# Mutating a minibinder against a Helicobacter saguini OmpA family protein

A tyrosine projects from a helix of the target, an OmpA family protein from Helicobacter saguini, and the starting 91-residue minibinder surrounds it with nonpolar side chains. Elsewhere, a binder strand pairs with a target strand, backbone to backbone.

Target sequence, possibly one domain of the protein: MQEYIRANADFIKEHNIESVVLQGNTDEVGSDEYNMALGHKRALSVRDALVIYGLPKSMFSTISYGTHNPTCLEHTKECHAKNRRTEIVEKSN

Starting binder: SNRLTVTWDELAALAKKSGKPLGFVENFAKIEDVAADLFKAAKAGDSDLTDDVIDAKVDELKKSLPPDEAEENKDFLEFIKKVVKKAKAAQ

Folding the sequences together gives this model.
Amino acid sequence: MQEYIRANADFIKEHNIESVVLQGNTDEVGSDEYNMALGHKRALSVRDALVIYGLPKSMFSTISYGTHNPTCLEHTKECHAKNRRTEIVEKSN
Amino acid sequence: SNRLTVTWDELAALAKKSGKPLGFVENFAKIEDVAADLFKAAKAGDSDLTDDVIDAKVDELKKSLPPDEAEENKDFLEFIKKVVKKAKAAQ
């Protein structure tokens, strides 16, 4: 697991990616309002973790989708865990 | 464009296992755990979950955090009180 956050940081460095958007996502526990804020806080936490692994803080923008961009729609613990994620997307132009 | 993913549970587990320098992740995960428990109790109609109990649980959590992290998260913690009370009132 250390390797996933480190591997993401290494990939960004190796591919000379200069700017990314961190897109925060949650499961459905809590209210929509809470999950929008939670998604953003998680994206900021991922940003700060990537900075520890050597990326400049200035390359990051953050947004939150809360519950509204699920990658898994089943009502299982495994599915909810997949939705609790931050996606790192290269920013174009 | 490339799309990489960090799952929250995996990052939080790493932080718990290794500590430094990711202690702030572990501490934020504690905030999430408390909030999740409060929402579950609120939506279940738990009669013991008064507004004063909600405030006390969030304030106790805040006191358990390192001072800089308590300050960084102070607005989010007050927001949690508000939205949990709102969820409770809707039951």

That tyrosine is target Tyr34. Each design mutates the template, meaning the best binder so far. All structures and changes in binding described here are computed, not measured.

## Design 1: F28L

Binder Phe28, in helix 2, rests against target Leu38 and Lys41. The predicted effect of F28L on binding, judged against the starting binder, is an improvement. Leu28 keeps target Lys41 and trades Leu38 for Arg42. An aliphatic side chain may fit beside these long basic residues better than a rigid ring. F28L enters the template.

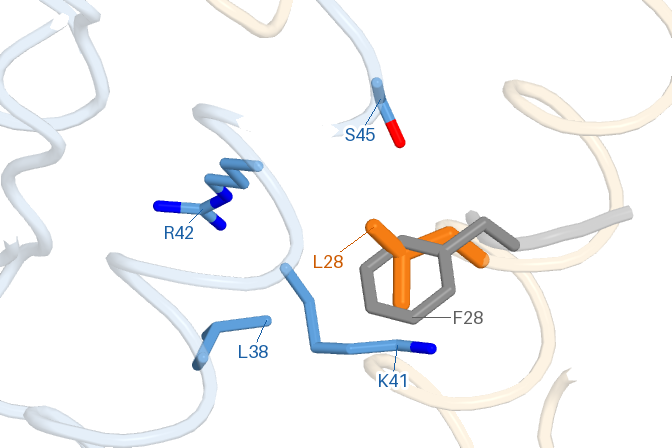
F28L, with the old side chain gray, the new one orange, and target Leu38, Lys41, Arg42 and Ser45 blue. Throughout, dashed lines are the polar contacts of just the one model drawn; the text counts only contacts that most of the models share.

## Design 2: L22V/F76N

Binder Leu22, in a loop, touches target Ala49, while Phe76, in binder helix 4, lies across target Tyr34, Ala37, Leu38 and Lys41. In the prediction, L22V/F76N seems to hurt binding badly. Val22 still reaches Ala49, but Asn76 keeps only Lys41. Uncovering this nonpolar patch is the likelier cause, though neither mutation is tested alone.

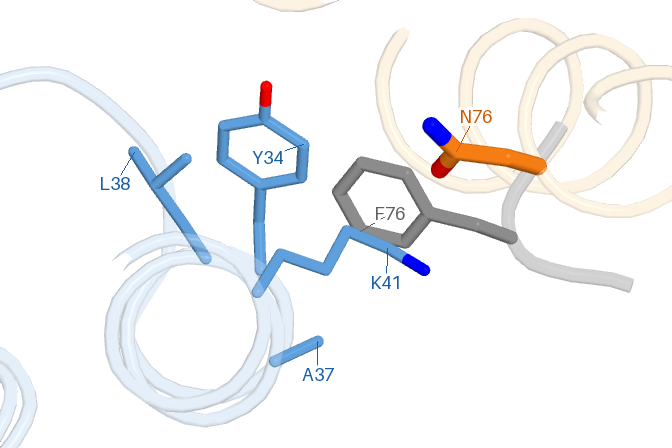
F76N beside target Tyr34, Ala37, Leu38 and Lys41.

## Design 3: R3L

Arg3, on the binder strand, forms a salt bridge with target Glu87, hydrogen-bonds to Gln23 and touches Val89. The computed outcome of R3L is no real change in binding. Leu3 instead meets target Phe11, Ile17 and Glu90 and pairs with the Ile88 backbone, perhaps offsetting the lost polar contacts. The template keeps Arg3.

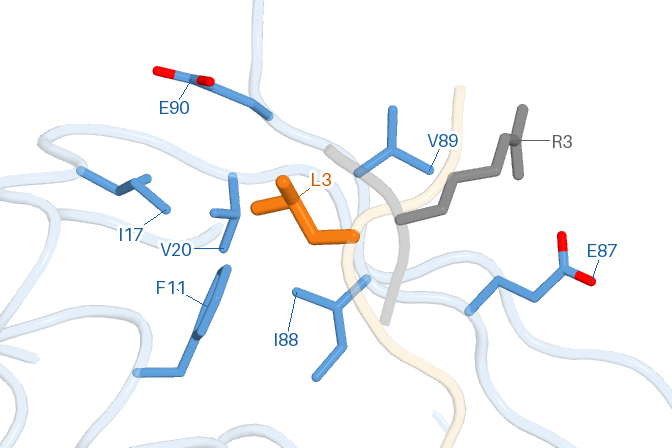
R3L with target Phe11, Ile17, Glu87, Ile88, Val89 and Glu90.

## Design 4: L14E/K17A

In binder helix 1, Leu14 only grazes target Ile5 and Tyr53, and Lys17 has no lasting target contact. What L14E/K17A does to modelled binding, relative to the template, is improve it. Glu14 hydrogen-bonds to target Tyr53 and the backbone of Tyr4, Ile5 and Arg6, while Ala17 touches target Met1. The carboxylate probably caps the start of a target helix, where free amide groups welcome negative charge despite nearby target Glu3. The contributions cannot be separated, and both mutations enter the template.

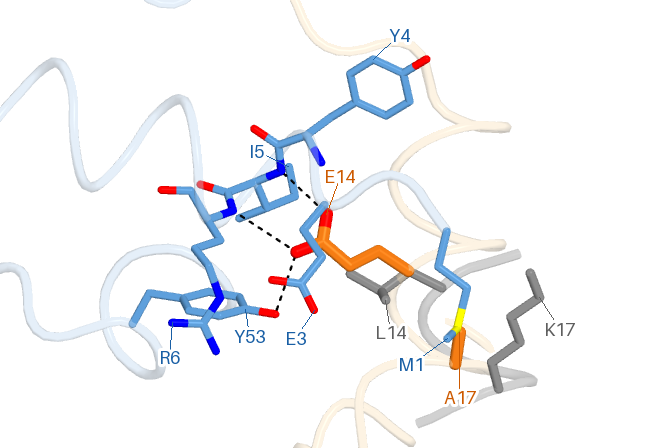
L14E/K17A with target Met1, Glu3, Tyr4, Ile5, Arg6 and Tyr53.

## Design 5: F79L

Binder Phe79, in helix 4, leans on target Glu33 and Ala37. With F79L installed, the design is expected to be an equivalent binder. Leu79 retains only Glu33, and binder Lys82 gains a salt bridge to that residue. The lost contact seems minor or compensated, and the template stands.

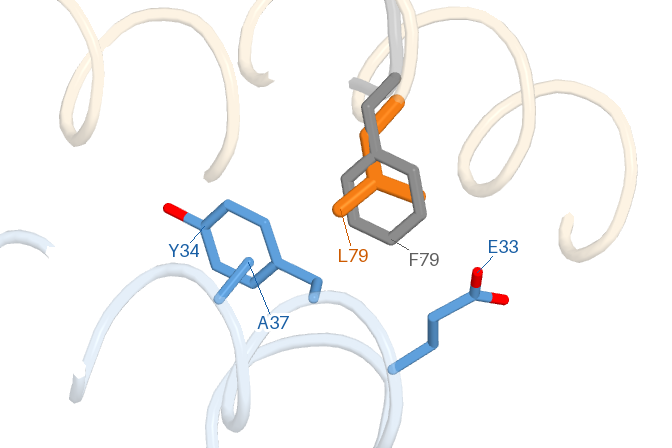
F79L near target Glu33, Tyr34 and Ala37.

## Design 6: V83N

Binder Val83, a turn further along helix 4, touches target Glu33. The predicted effect of V83N on binding is neutral. Asn83 hydrogen-bonds to target Ser31 instead, which may only repay the cost of shedding water. The template keeps Val83.

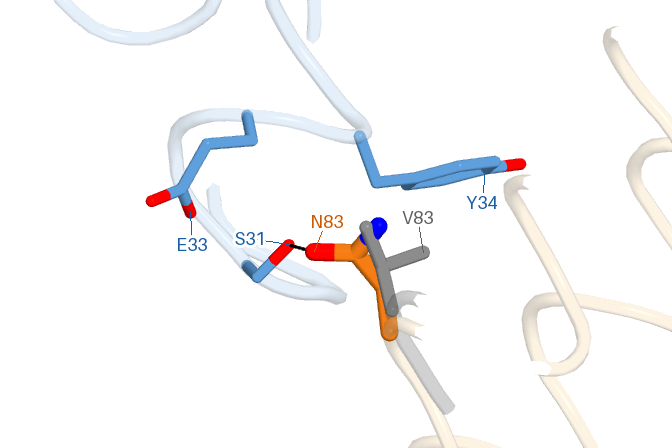
V83N near target Ser31, Glu33 and Tyr34.

## Design 7: E10Q/V83E

Binder Glu10, in helix 1, contacts target Tyr4, and Val83 contacts target Glu33. E10Q/V83E seems not to matter for computed binding. Gln10 stays against Tyr4. Glu83 hydrogen-bonds to target Ser31 but brings negative charge close to Glu33, effects that may cancel. Neither mutation is kept.

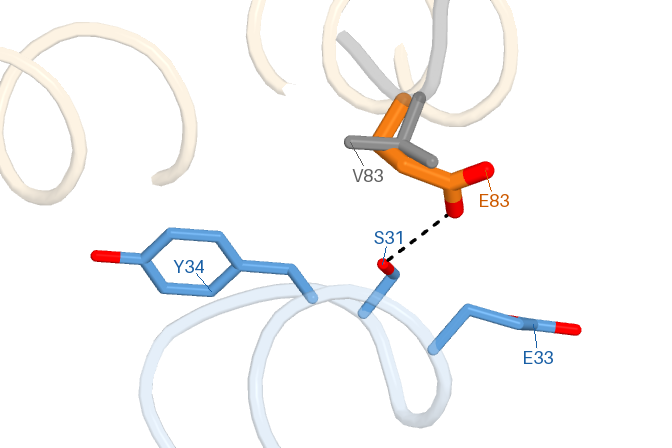
V83E near target Ser31, Glu33 and Tyr34.

## Design 8: R3Y/D9R

Binder Arg3 engages target Gln23, Glu87 and Val89, while Asp9, in binder helix 1, forms a salt bridge with target Arg84. The predicted outcome of R3Y/D9R is a loss of binding. Tyr3 hydrogen-bonds to Glu87 and still touches Val89, but Arg9 sets a positive charge beside Arg84. Since position 3 tolerates leucine, the charge reversal is the stronger suspect.

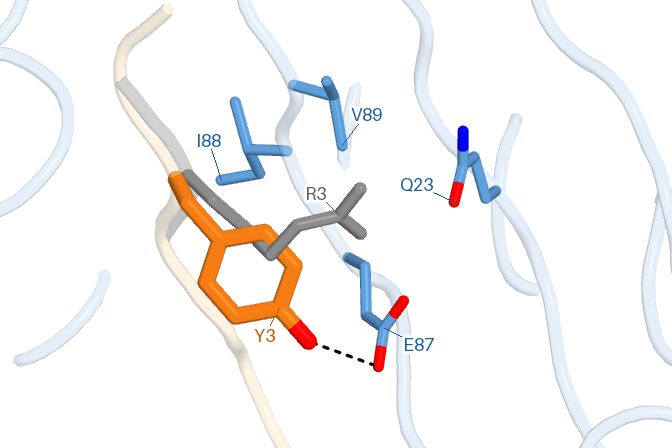
R3Y with target Gln23, Glu87, Ile88 and Val89.

## Design 9: L28M

Binder Leu28 sits against target Lys41 and Arg42. What L28M does to modelled binding is essentially nothing. Met28 touches only Lys41, suggesting that leucine's advantage over phenylalanine owes more to losing the ring than to reaching Arg42. Leu28 stays.

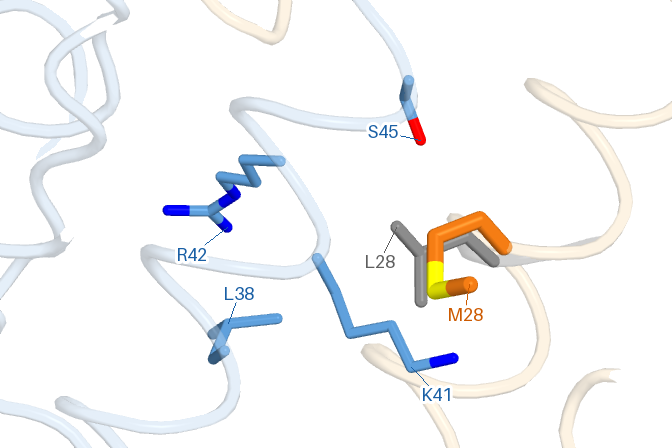
L28M beside target Leu38, Lys41, Arg42 and Ser45.

## Design 10: L4Q/A36T

Leu4, on the binder strand, contacts target Asn8, Phe11 and Ile88, and Ala36, in binder helix 2, just brushes target Val29. With L4Q/A36T installed, the binder is predicted to match the template. Gln4 keeps Asn8 and the backbone pairing with Ile88, while Thr36 settles against Val29. Either the backbone matters most at position 4 or the mutations offset each other. Neither is adopted.

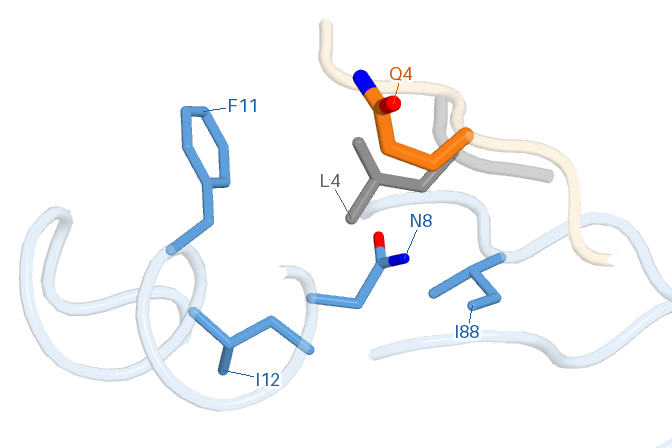
L4Q with target Asn8, Phe11, Ile12 and Ile88.

## Design 11: E10W/F24L

Binder Glu10 touches target Tyr4, and Phe24, in binder helix 2, covers target Ser45, Asp48, Ala49 and Ile52. The computed effect of E10W/F24L on binding is a large reduction. Trp10 remains on Tyr4, Leu24 misses Ala49 and Ile52, and binder Glu14 loses its hydrogen bonds to target Arg6 and Tyr53. The smaller side chain at 24, a helix cap disturbed by bulky tryptophan, or both could be responsible.

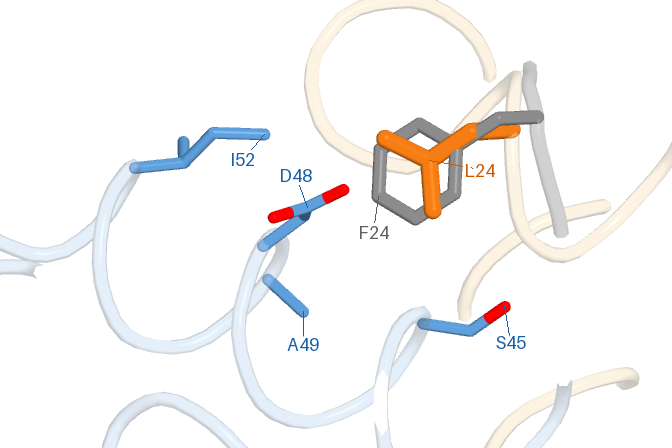
F24L against target Ser45, Asp48, Ala49 and Ile52.

## Design 12: W8Y/E10M

In binder helix 1, Trp8 lies against target Arg42, Ser45 and Arg84, and Glu10 against target Tyr4. W8Y/E10M seems to hurt predicted binding. Tyr8 keeps only Arg84, including their backbone hydrogen bond, while Met10 spreads over target Gln2, Glu3 and Tyr4. Tyrosine may be too small to fill the space between the arginines, although methionine could share the blame.

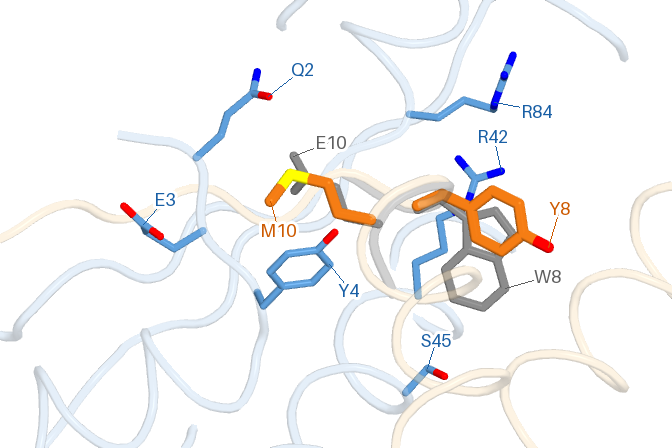
W8Y/E10M with target Gln2, Glu3, Tyr4, Arg42, Ser45 and Arg84.

## Design 13: L28I/A36V

Binder Leu28 contacts target Lys41 and Arg42, and Ala36 scarcely reaches target Val29. The modelled outcome of L28I/A36V is no real change in binding. Ile28 merely skims target Ser45, Val36 rests on Val29, and binder Phe24 slips off target Ala49 and Ile52. The contacts do not clearly explain why these losses cost so little. The template is unchanged.

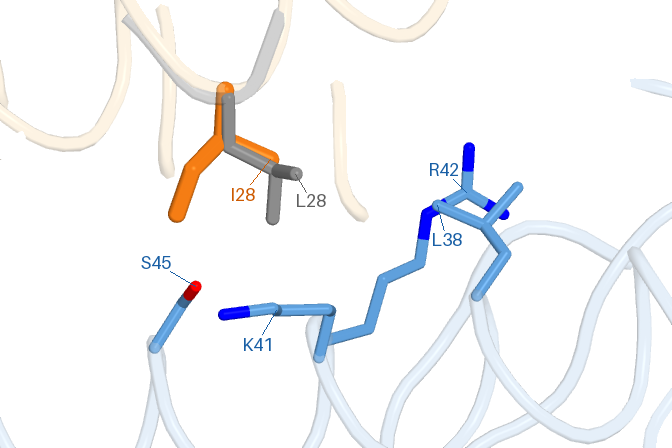
L28I beside target Leu38, Lys41, Arg42 and Ser45.

## Design 14: F24I/E32R

Binder Phe24 covers target Ser45, Asp48, Ala49 and Ile52. On the same binder helix, Glu32 touches target Leu38 and forms a salt bridge with Arg42. What F24I/E32R does to expected binding is reduce it. Ile24 makes only faint contact with Ser45. Arg32 pairs with target Asp27 but sits near the positive Arg42 and Arg84. Lost packing and charge repulsion are both plausible causes.

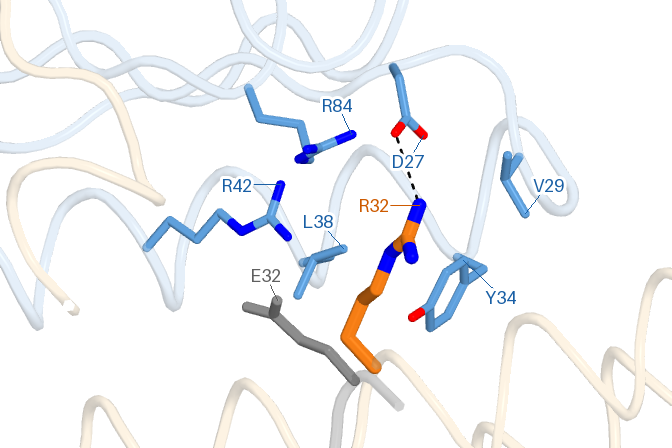
E32R among target Asp27, Val29, Tyr34, Leu38, Arg42 and Arg84.

## Design 15: F79R

Binder Phe79 lies beside target Glu33 and Ala37. With F79R installed, the design is predicted to bind about as well as the template. Arg79 exchanges that packing for a salt bridge with Glu33, apparently an even trade. Phe79 stays.

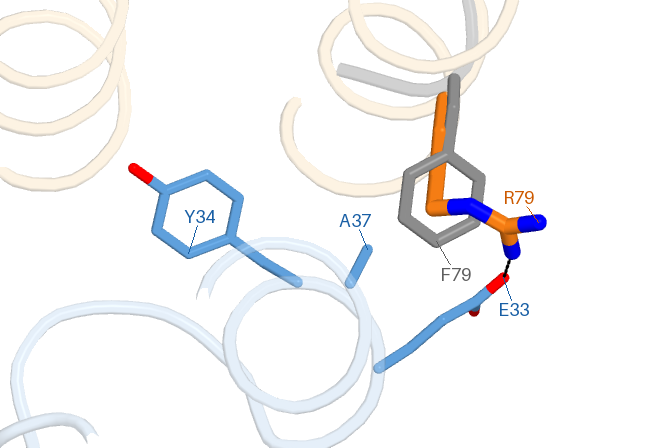
F79R near target Glu33, Tyr34 and Ala37.

## Design 16: N2P/F76H

Asn2, just before the binder strand, touches target Phe11 and Ile17 and hydrogen-bonds to Glu90. Binder Phe76 spans target Tyr34, Ala37, Leu38 and Lys41. The predicted effect of N2P/F76H on binding is a large reduction. Pro2, which has no amide hydrogen to donate, keeps only Phe11, and His76 loses Ala37 and Leu38. As in design 2, a polar residue at 76 probably covers the patch poorly, though the lost Glu90 bonds may also count.

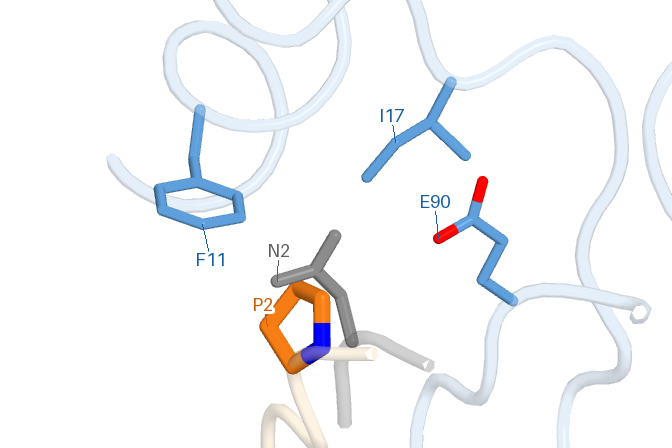
N2P with target Phe11, Ile17 and Glu90.

## The final binder

The best overall is design 4, which carries L14E/K17A/F28L. It is predicted to bind better than the starting binder, and its interface is modelled with confidence.

Final sequence: SNRLTVTWDELAAEAKASGKPLGFVENLAKIEDVAADLFKAAKAGDSDLTDDVIDAKVDELKKSLPPDEAEENKDFLEFIKKVVKKAKAAQ

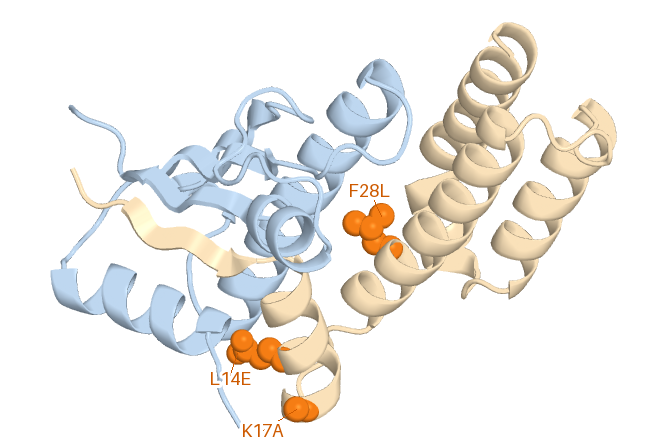
The final complex, with the target pale blue, the binder pale orange and the L14E/K17A/F28L side chains as orange spheres.

## What this target wants

The predictions favor large aromatic side chains along the target helix that bears Tyr34: binder Phe76 over target Ala37 and Leu38, Trp8 beside target Arg42, and Phe24 near target Ala49. They also favor acidic residues at binder positions 9 and 32, facing target Arg84 and Arg42. Each of these preferences is inferred from paired mutations. Beneath them lies the backbone pairing of the binder strand with target Thr86 and Ile88.

The predicted gains come from an aliphatic residue at binder position 28 and from Glu14, introduced with Ala17, at the start of the target's first helix. Binder positions 3, 79 and 83 accept both polar and nonpolar side chains, and positions 4 and 36 may also be permissive, but a new hydrogen bond or salt bridge at 79 or 83 brings no clear benefit. The changes to avoid, as modelled, are polar residues at 76, smaller side chains at 8 or 24, a return to phenylalanine at 28, and positive charge facing target Arg42 and Arg84.